Designing an antibody against a Micromonosporaceae anti-sigma factor antagonist

Target sequence: MKGPPSAPTPSPFTPLTGSDTMQVSVAHRPPNTAVLTLRGSLDIDTAPALRANLRRLVERPAPHVVVDVAGLDFVDSMGIGVLVTGHSRAMEHNGWVRLAGPSSFLRRLLDTLGLGEHLELYPDVDAAIAGAGTGTAQA

Starting antibody Fv: VH: EVQLVESGGGLVQPGGSLRLSCAASGFDIDDNFIHWVRQAPGKGLEWVASIFALNDKKYYADSVKGRFTISADTSKNTAYLQMNSLRAEDTAVYYCARLNIFPGGGGGGFAYWGQGTLVTVSS VL: DIQMTQSPSSLSASVGDRVTITCRASQSIDDELAWYQQKPGKAPKLLIYSDDKLESGVPSRFSGSRSGTDFTLTISSLQPEDFATYYCQQLDSPPFTFGQGTKVEIK

Predicted structure:
Amino acid sequence: MKGPPSAPTPSPFTPLTGSDTMQVSVAHRPPNTAVLTLRGSLDIDTAPALRANLRRLVERPAPHVVVDVAGLDFVDSMGIGVLVTGHSRAMEHNGWVRLAGPSSFLRRLLDTLGLGEHLELYPDVDAAIAGAGTGTAQA
Amino acid sequence: EVQLVESGGGLVQPGGSLRLSCAASGFDIDDNFIHWVRQAPGKGLEWVASIFALNDKKYYADSVKGRFTISADTSKNTAYLQMNSLRAEDTAVYYCARLNIFPGGGGGGFAYWGQGTLVTVSS
Amino acid sequence: DIQMTQSPSSLSASVGDRVTITCRASQSIDDELAWYQQKPGKAPKLLIYSDDKLESGVPSRFSGSRSGTDFTLTISSLQPEDFATYYCQQLDSPPFTFGQGTKVEIK
């Protein structure tokens, strides 16, 4: 069965276990991409729960995960670590994690930590899925 | 070169106060977690406190909560540990450390440590 | 709080021996575990991060591994300079607890 090109309705946002400062929604985009949408703060308090959720998505064959960070109000270096680890694990399974909608603050934090070339950044979810635009790595 | 230098240790009576400093060079503390870790003589390592200076968010071990305050002065590139209501069991070498995020693994480790400063709480 | 149970508390071994130190987490910490070496009078030195990744400049005789919540540091062929105390630390969530330490004495 093939459907027309229409976006599925995203899941309602749910708080992560152990914190109510970050909310997450997961949507699946055919053929094999998961879109993880974040709202709130990704920091030392919310990192463990996001790490667990991201692990489930990236520990499968050829995982394609877009993390939509346009709704993040704040991120610290522990939160950055979750995203980088997720990408590293996805690469071990011949997949990727890409960021959509990063703020200027998140871009600067990545650069300051020396990680600016280790995550692909895109202006929005559609660009991240396509792999078009201002990604940090081109093969 | 990344360096961390602790200072401010010394002898203090029980119930007293002391402020430790952790001067950082080779990086800006405002984008990094700074941690305090202590080690009592002949004992193991104990995490004490952490700060992310940019949002001034602070975390403490239960053993020091309410008595110790971690802080940062980004203009001096220095973190502090204000220790109040000191007890004999607070006697230790106090280290500051920086968490590193590693590109290849993503996970962290305390890759940079200061030399430590000794705090002795004794009557 | 996540408790890190490290064993053994001490061991004696000869140069060239294979040495194994274990650390068990009281709950899942994913791969957020670090190993440190500490010599008397010195600050700890990071050996292993993310349970099995070797820090720059650390000899390849050191390795880390994980099975579930059980973590292992292995020294494949003990050298005289490896006389030290070794600590594990979880970095998943605060409090960032350490194991109790393992003193390795060269016989």

The site combines target loops, carrying acidic D43, D45 and D76 beside hydrophobic I44 and F74, with helices that present M78, L109, L113 and the basic R51, R55 and R89. Residues are numbered sequentially along each chain, not by an antibody scheme. All structures and outcomes here are computed, and none has been confirmed by experiment.

Round 1 makes heavy-chain D31T in CDR-H1, where the aspartate rests against target L109 and T112. The variant scores level with the starting design, which remains the running best. Threonine touches the same residues, suggesting that this contact does not need a negative charge.

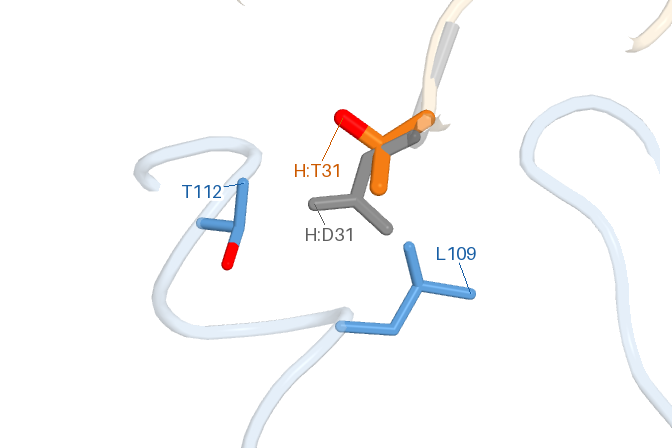
Heavy-chain D31T beside target L109 and T112, with the old side chain gray, the new one orange and target residues blue. Only one of the repeated predictions is pictured each time, with dashes for its possible hydrogen bonds; the text goes by what most predictions agree on, which may be fewer bonds.

In round 2, heavy-chain N55M replaces a CDR-H2 asparagine lying against target F74. The design is expected to be a much weaker binder. No reliable bound structure emerges, so the cause is uncertain, but methionine may be too long or lack polar interactions that shape the loop.

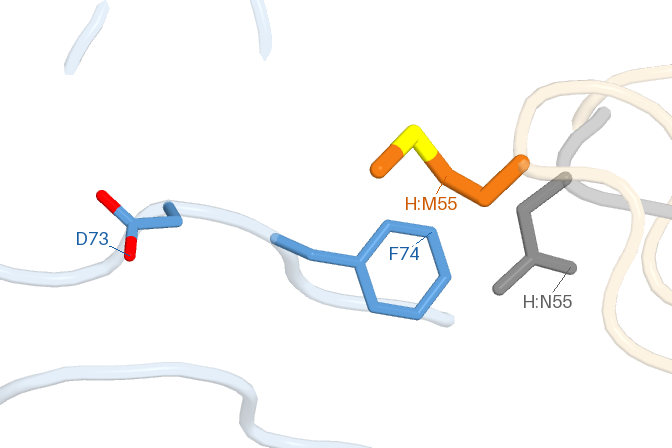
Heavy-chain N55M near target D73 and F74.

Round 3 tries light-chain F96Y in CDR-L3, adding a hydroxyl to a ring that contacts target I44 and M78. It scores far below the running best. The complex cannot be modelled with confidence; plausibly, this hydrophobic patch offers the hydroxyl neither room nor a partner.

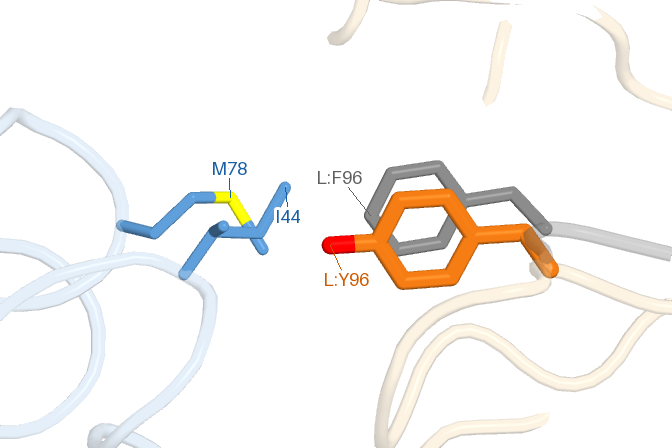
Heavy and light chains aside from the substitution, light-chain F96Y is shown with target I44 and M78.

Heavy-chain L54G, in round 4, removes a CDR-H2 side chain that leans on target F105. The result is expected to be a stronger binder and becomes the running best. Glycine makes no consistent target contact, so contacts do not explain the gain. It may let the loop adopt a backbone shape that leucine disfavors.

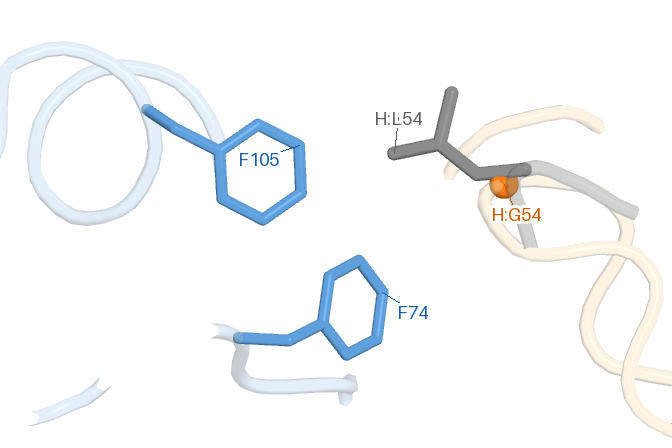
Heavy-chain L54G with target F74 and F105.

Round 5 combines heavy-chain F52Y with light-chain E32Y and L91Y. Heavy-chain F52 in CDR-H2 sits against target F74 and D76, light-chain E32 in CDR-L1 forms a salt bridge with target R51, and light-chain L91 in CDR-L3 grazes target M78. Together they score below the running best. The tyrosines keep the same neighbors, but the bridge to target R51 passes to light-chain D30, and light-chain F96 loses target M78. Crowding by light-chain Y91 is one possibility, though no substitution can be blamed individually.

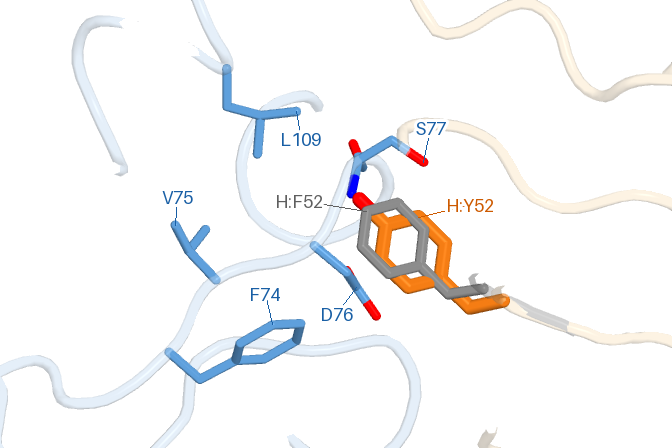
Heavy-chain F52Y with target F74, V75, D76, S77 and L109.

Round 6 introduces heavy-chain F102D in CDR-H3, where the phenylalanine only brushes target V84. A much weaker binder is expected. Aspartate lightly touches target V84 and L115, while heavy-chain I101 shifts from target S77 and G81 toward L113, and heavy-chain G107 loses its backbone hydrogen bond to target T85. New light-chain bonds to target R89 do not compensate. The ring probably supports the loop's shape, and a charge may sit poorly among these hydrophobic neighbors.

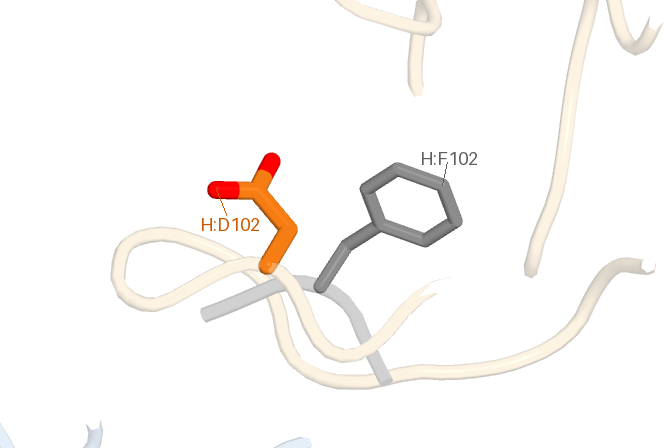
Heavy-chain F102D, with no target residue close enough to be drawn.

Round 7 groups heavy-chain F52Y with light-chain E32F and L91T. The old residues again contact target F74 and D76, bridge to target R51, and graze target M78, respectively. This combination scores above the running best and takes its place. Heavy-chain Y52 adds a hydrogen bond to the backbone of target S77, light-chain F32 lies against target R51, and light-chain T91 still hardly reaches target M78. The bond from heavy-chain G107 to target T85 is lost, as are contacts of light-chain D30 with target R51 and R89.

Round 5 also contains heavy-chain F52Y, so the difference between these designs lies in the light-chain pair. A smaller residue at light-chain 91 may let the interface settle, while an aromatic ring at light-chain 32 can suit arginine's flat charged group. Their separate effects are unknown.

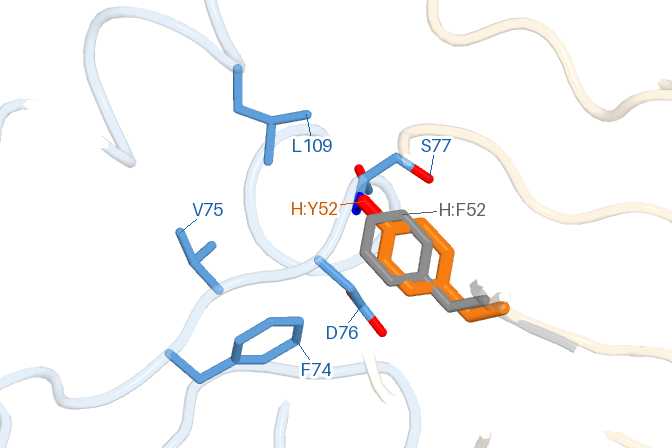
Heavy-chain F52Y alongside target F74, V75, D76, S77 and L109.

In round 8, heavy-chain N32Y enlarges a CDR-H1 residue that skims target S77 and L113. The variant ties with the running best and is not kept. Tyrosine contacts target L113 and hydrogen-bonds to the backbone of target T112. The cost of burying these polar groups may offset the added contact.

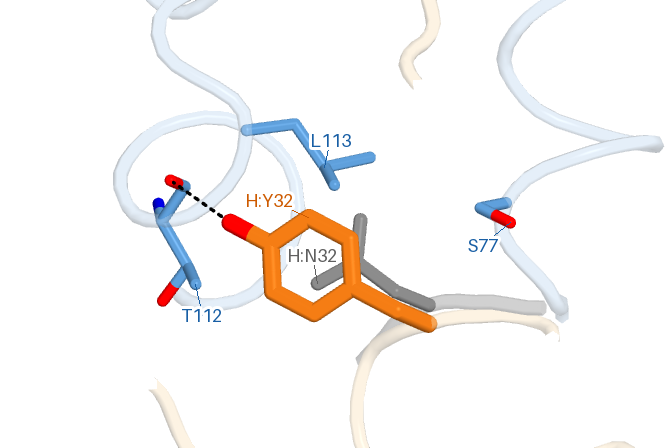
Heavy-chain N32Y near target S77, T112 and L113.

Round 9 makes light-chain P94L, replacing a CDR-L3 proline set against target I44. This is expected to be a far weaker binder. Leucine still reaches target I44, but light-chain F96 no longer does, and heavy-chain Y52 and I101 lose their hydrogen bond and packing, respectively, with target S77. Light-chain D30 gains contact with target R55. Proline's compact, rigid ring likely helps position the surrounding interface.

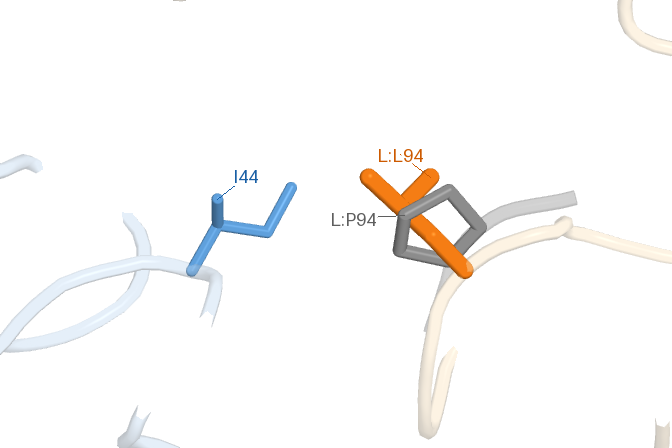
Light-chain P94L beside target I44.

Light-chain D92Y, in round 10, removes a CDR-L3 salt bridge to target R51. Predicted binding is about unchanged, and the running best stays. Tyrosine rests against target R51 and makes a backbone hydrogen bond with it, while light-chain D30 loses its bridge to target R55. Either the exchanges balance or these charge pairs contribute little.

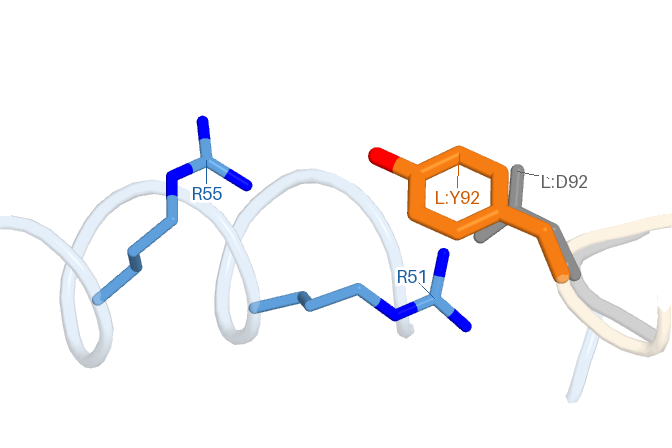
Light-chain D92Y with target R51 and R55.

Round 11 joins heavy-chain D31E, I101V and G106P. The aspartate contacts target L109 and T112; in CDR-H3, the isoleucine fits against target S77, G81 and L115, and the glycine backbone hydrogen-bonds to target T85. The design scores far below the running best. Its placement is too uncertain to read contacts. Proline restricts the backbone and lacks an amide hydrogen, and valine fills less space, but the individual effects cannot be separated.

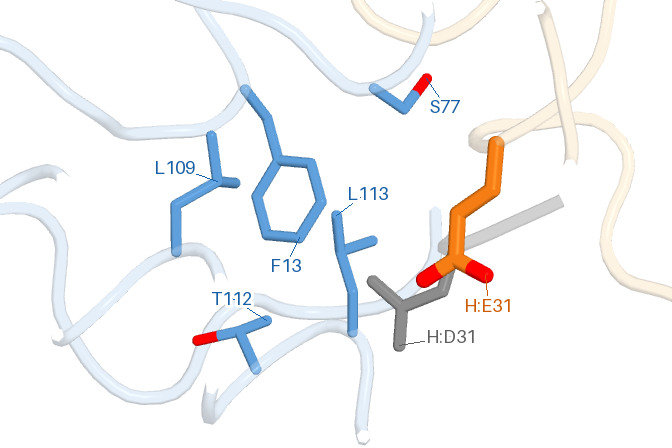
Heavy-chain D31E with target F13, S77, L109, T112 and L113.

Round 12 brings together heavy-chain Y59I, G104Q and G105Q. The CDR-H2 tyrosine contacts target I44 and D45, hydrogen-bonding to the latter. Heavy-chain G104 makes a backbone hydrogen bond to target S88, and heavy-chain G105 skims target V84, T85 and S88. The variant is expected to be a much weaker binder. No dependable complex is predicted. Isoleucine cannot replace the tyrosine's hydrogen bond, and the glutamines may crowd the target helix; either could contribute.

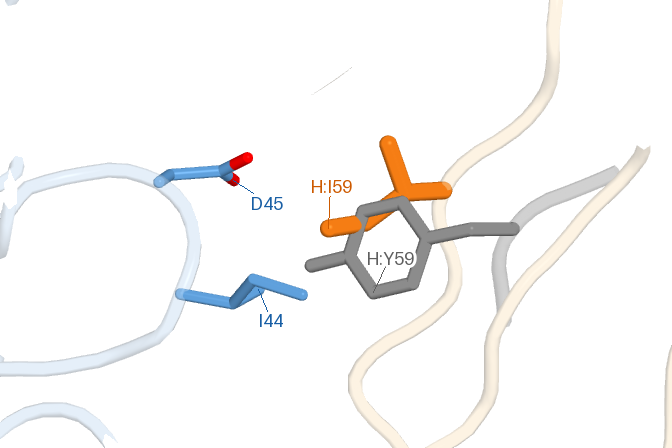
Heavy-chain Y59I beside target I44 and D45.

In round 13, heavy-chain G54R and N55Y accompany light-chain P94W. The glycine lies at the fringe of target F74, the asparagine rests on it, and the proline contacts target I44. This set scores well below the running best, by a large margin, and yields no trustworthy structure. Each substitution adds bulk at a position already shown to be sensitive, although which matters most is unresolved.

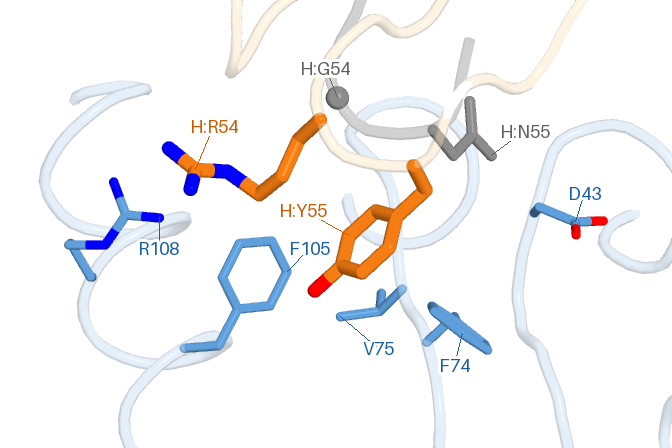
Heavy-chain N55Y and G54R with target D43, F74, V75, F105 and R108.

Round 14 tries light-chain D92T, again replacing the aspartate that bridges to target R51. It scores on a par with the running best, which is retained. Threonine only brushes target R51 and M78. With aspartate, tyrosine and threonine faring alike, this salt bridge appears dispensable.

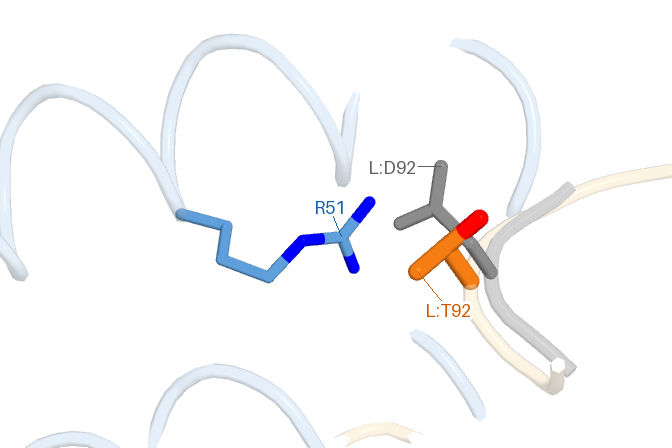
Light-chain D92T near target R51.

Round 15 makes heavy-chain G105N, at the glycine that skims target V84, T85 and S88. The design is expected to be a weaker binder. The new residue forms backbone hydrogen bonds with target T85 and S88, and light-chain D30 bridges to target R89, but positively charged light-chain R66 also approaches that arginine. Repulsion, or lost glycine flexibility, may outweigh the new bonds.

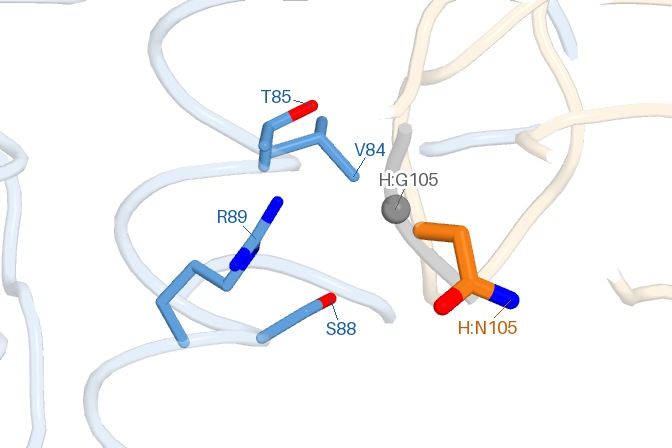
Heavy-chain G105N with target V84, T85, S88 and R89.

Heavy-chain Y52H, in round 16, replaces the tyrosine that contacts target F74, D76 and S77 and hydrogen-bonds to the S77 backbone. The variant falls far below the running best. Histidine retains only target D76, and light-chain R66 again nears target R89. The smaller ring probably cannot span the surface that phenylalanine and tyrosine both cover.

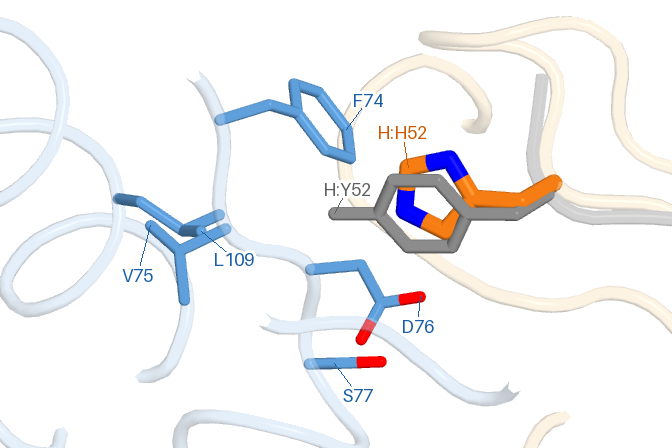
Heavy-chain Y52H with target F74, V75, D76, S77 and L109.

Round 17 makes heavy-chain F33H in CDR-H1, where phenylalanine lies against target I44, D76 and M78. It scores about the same as the running best and is not adopted. Histidine keeps target I44 and M78 and hydrogen-bonds to target D76, while heavy-chain K57 gains packing against target D43. A polar ring seems to suit this mixed surface about as well as a hydrophobic one.

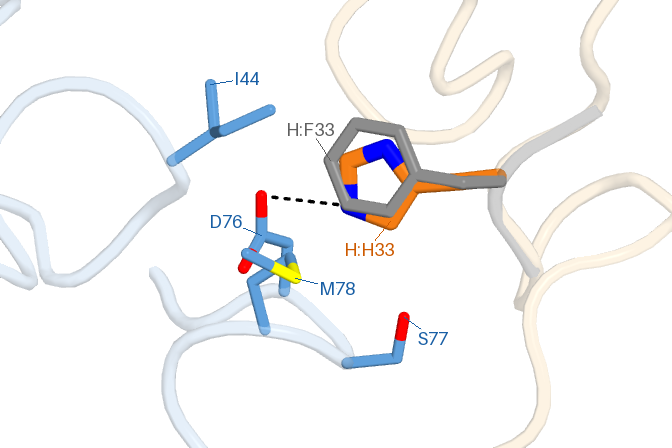
Heavy-chain F33H with target I44, D76, S77 and M78.

The best design overall comes from round 7 and carries heavy-chain F52Y and L54G with light-chain E32F and L91T. Its interface is confidently modelled, and it is expected to be a much stronger binder than the starting antibody.

Final sequence: VH: EVQLVESGGGLVQPGGSLRLSCAASGFDIDDNFIHWVRQAPGKGLEWVASIYAGNDKKYYADSVKGRFTISADTSKNTAYLQMNSLRAEDTAVYYCARLNIFPGGGGGGFAYWGQGTLVTVSS VL: DIQMTQSPSSLSASVGDRVTITCRASQSIDDFLAWYQQKPGKAPKLLIYSDDKLESGVPSRFSGSRSGTDFTLTISSLQPEDFATYYCQQTDSPPFTFGQGTKVEIK

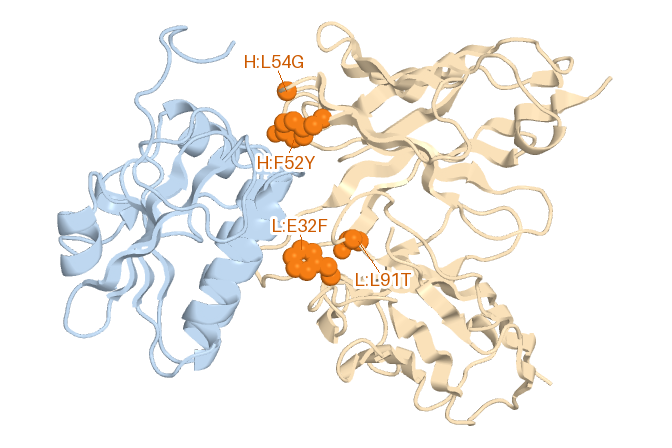
The final complex, with the target pale blue, the antibody pale orange and the side chains that differ from the start as orange spheres.

The predictions favor a close fit around target I44, M78 and F74 through S77. That means light-chain P94 and F96, a large aromatic ring at heavy-chain 52, phenylalanine or histidine at heavy-chain 33, and small heavy-chain G54 and N55. Heavy-chain K57 and Y59 supply charge and hydrogen bonding to target D43 and D45, though neither is tested alone. Along the target helices, the favored CDR-H3 keeps hydrophobic heavy-chain I101 and F102, followed by a glycine-rich stretch whose backbone meets target T85 and S88.

Near target R51 and M78, light-chain F32 and T91 are favored as a pair, while light-chain 92 and heavy-chain 31 and 32 tolerate the single substitutions tried. The predictions argue against a hydroxyl at light-chain 96, larger residues at light-chain 94 or heavy-chain 55 and 105, aspartate at heavy-chain 102 and histidine at heavy-chain 52. Added contacts alone do not ensure better predicted binding; preserving the fit of the loops appears to matter more.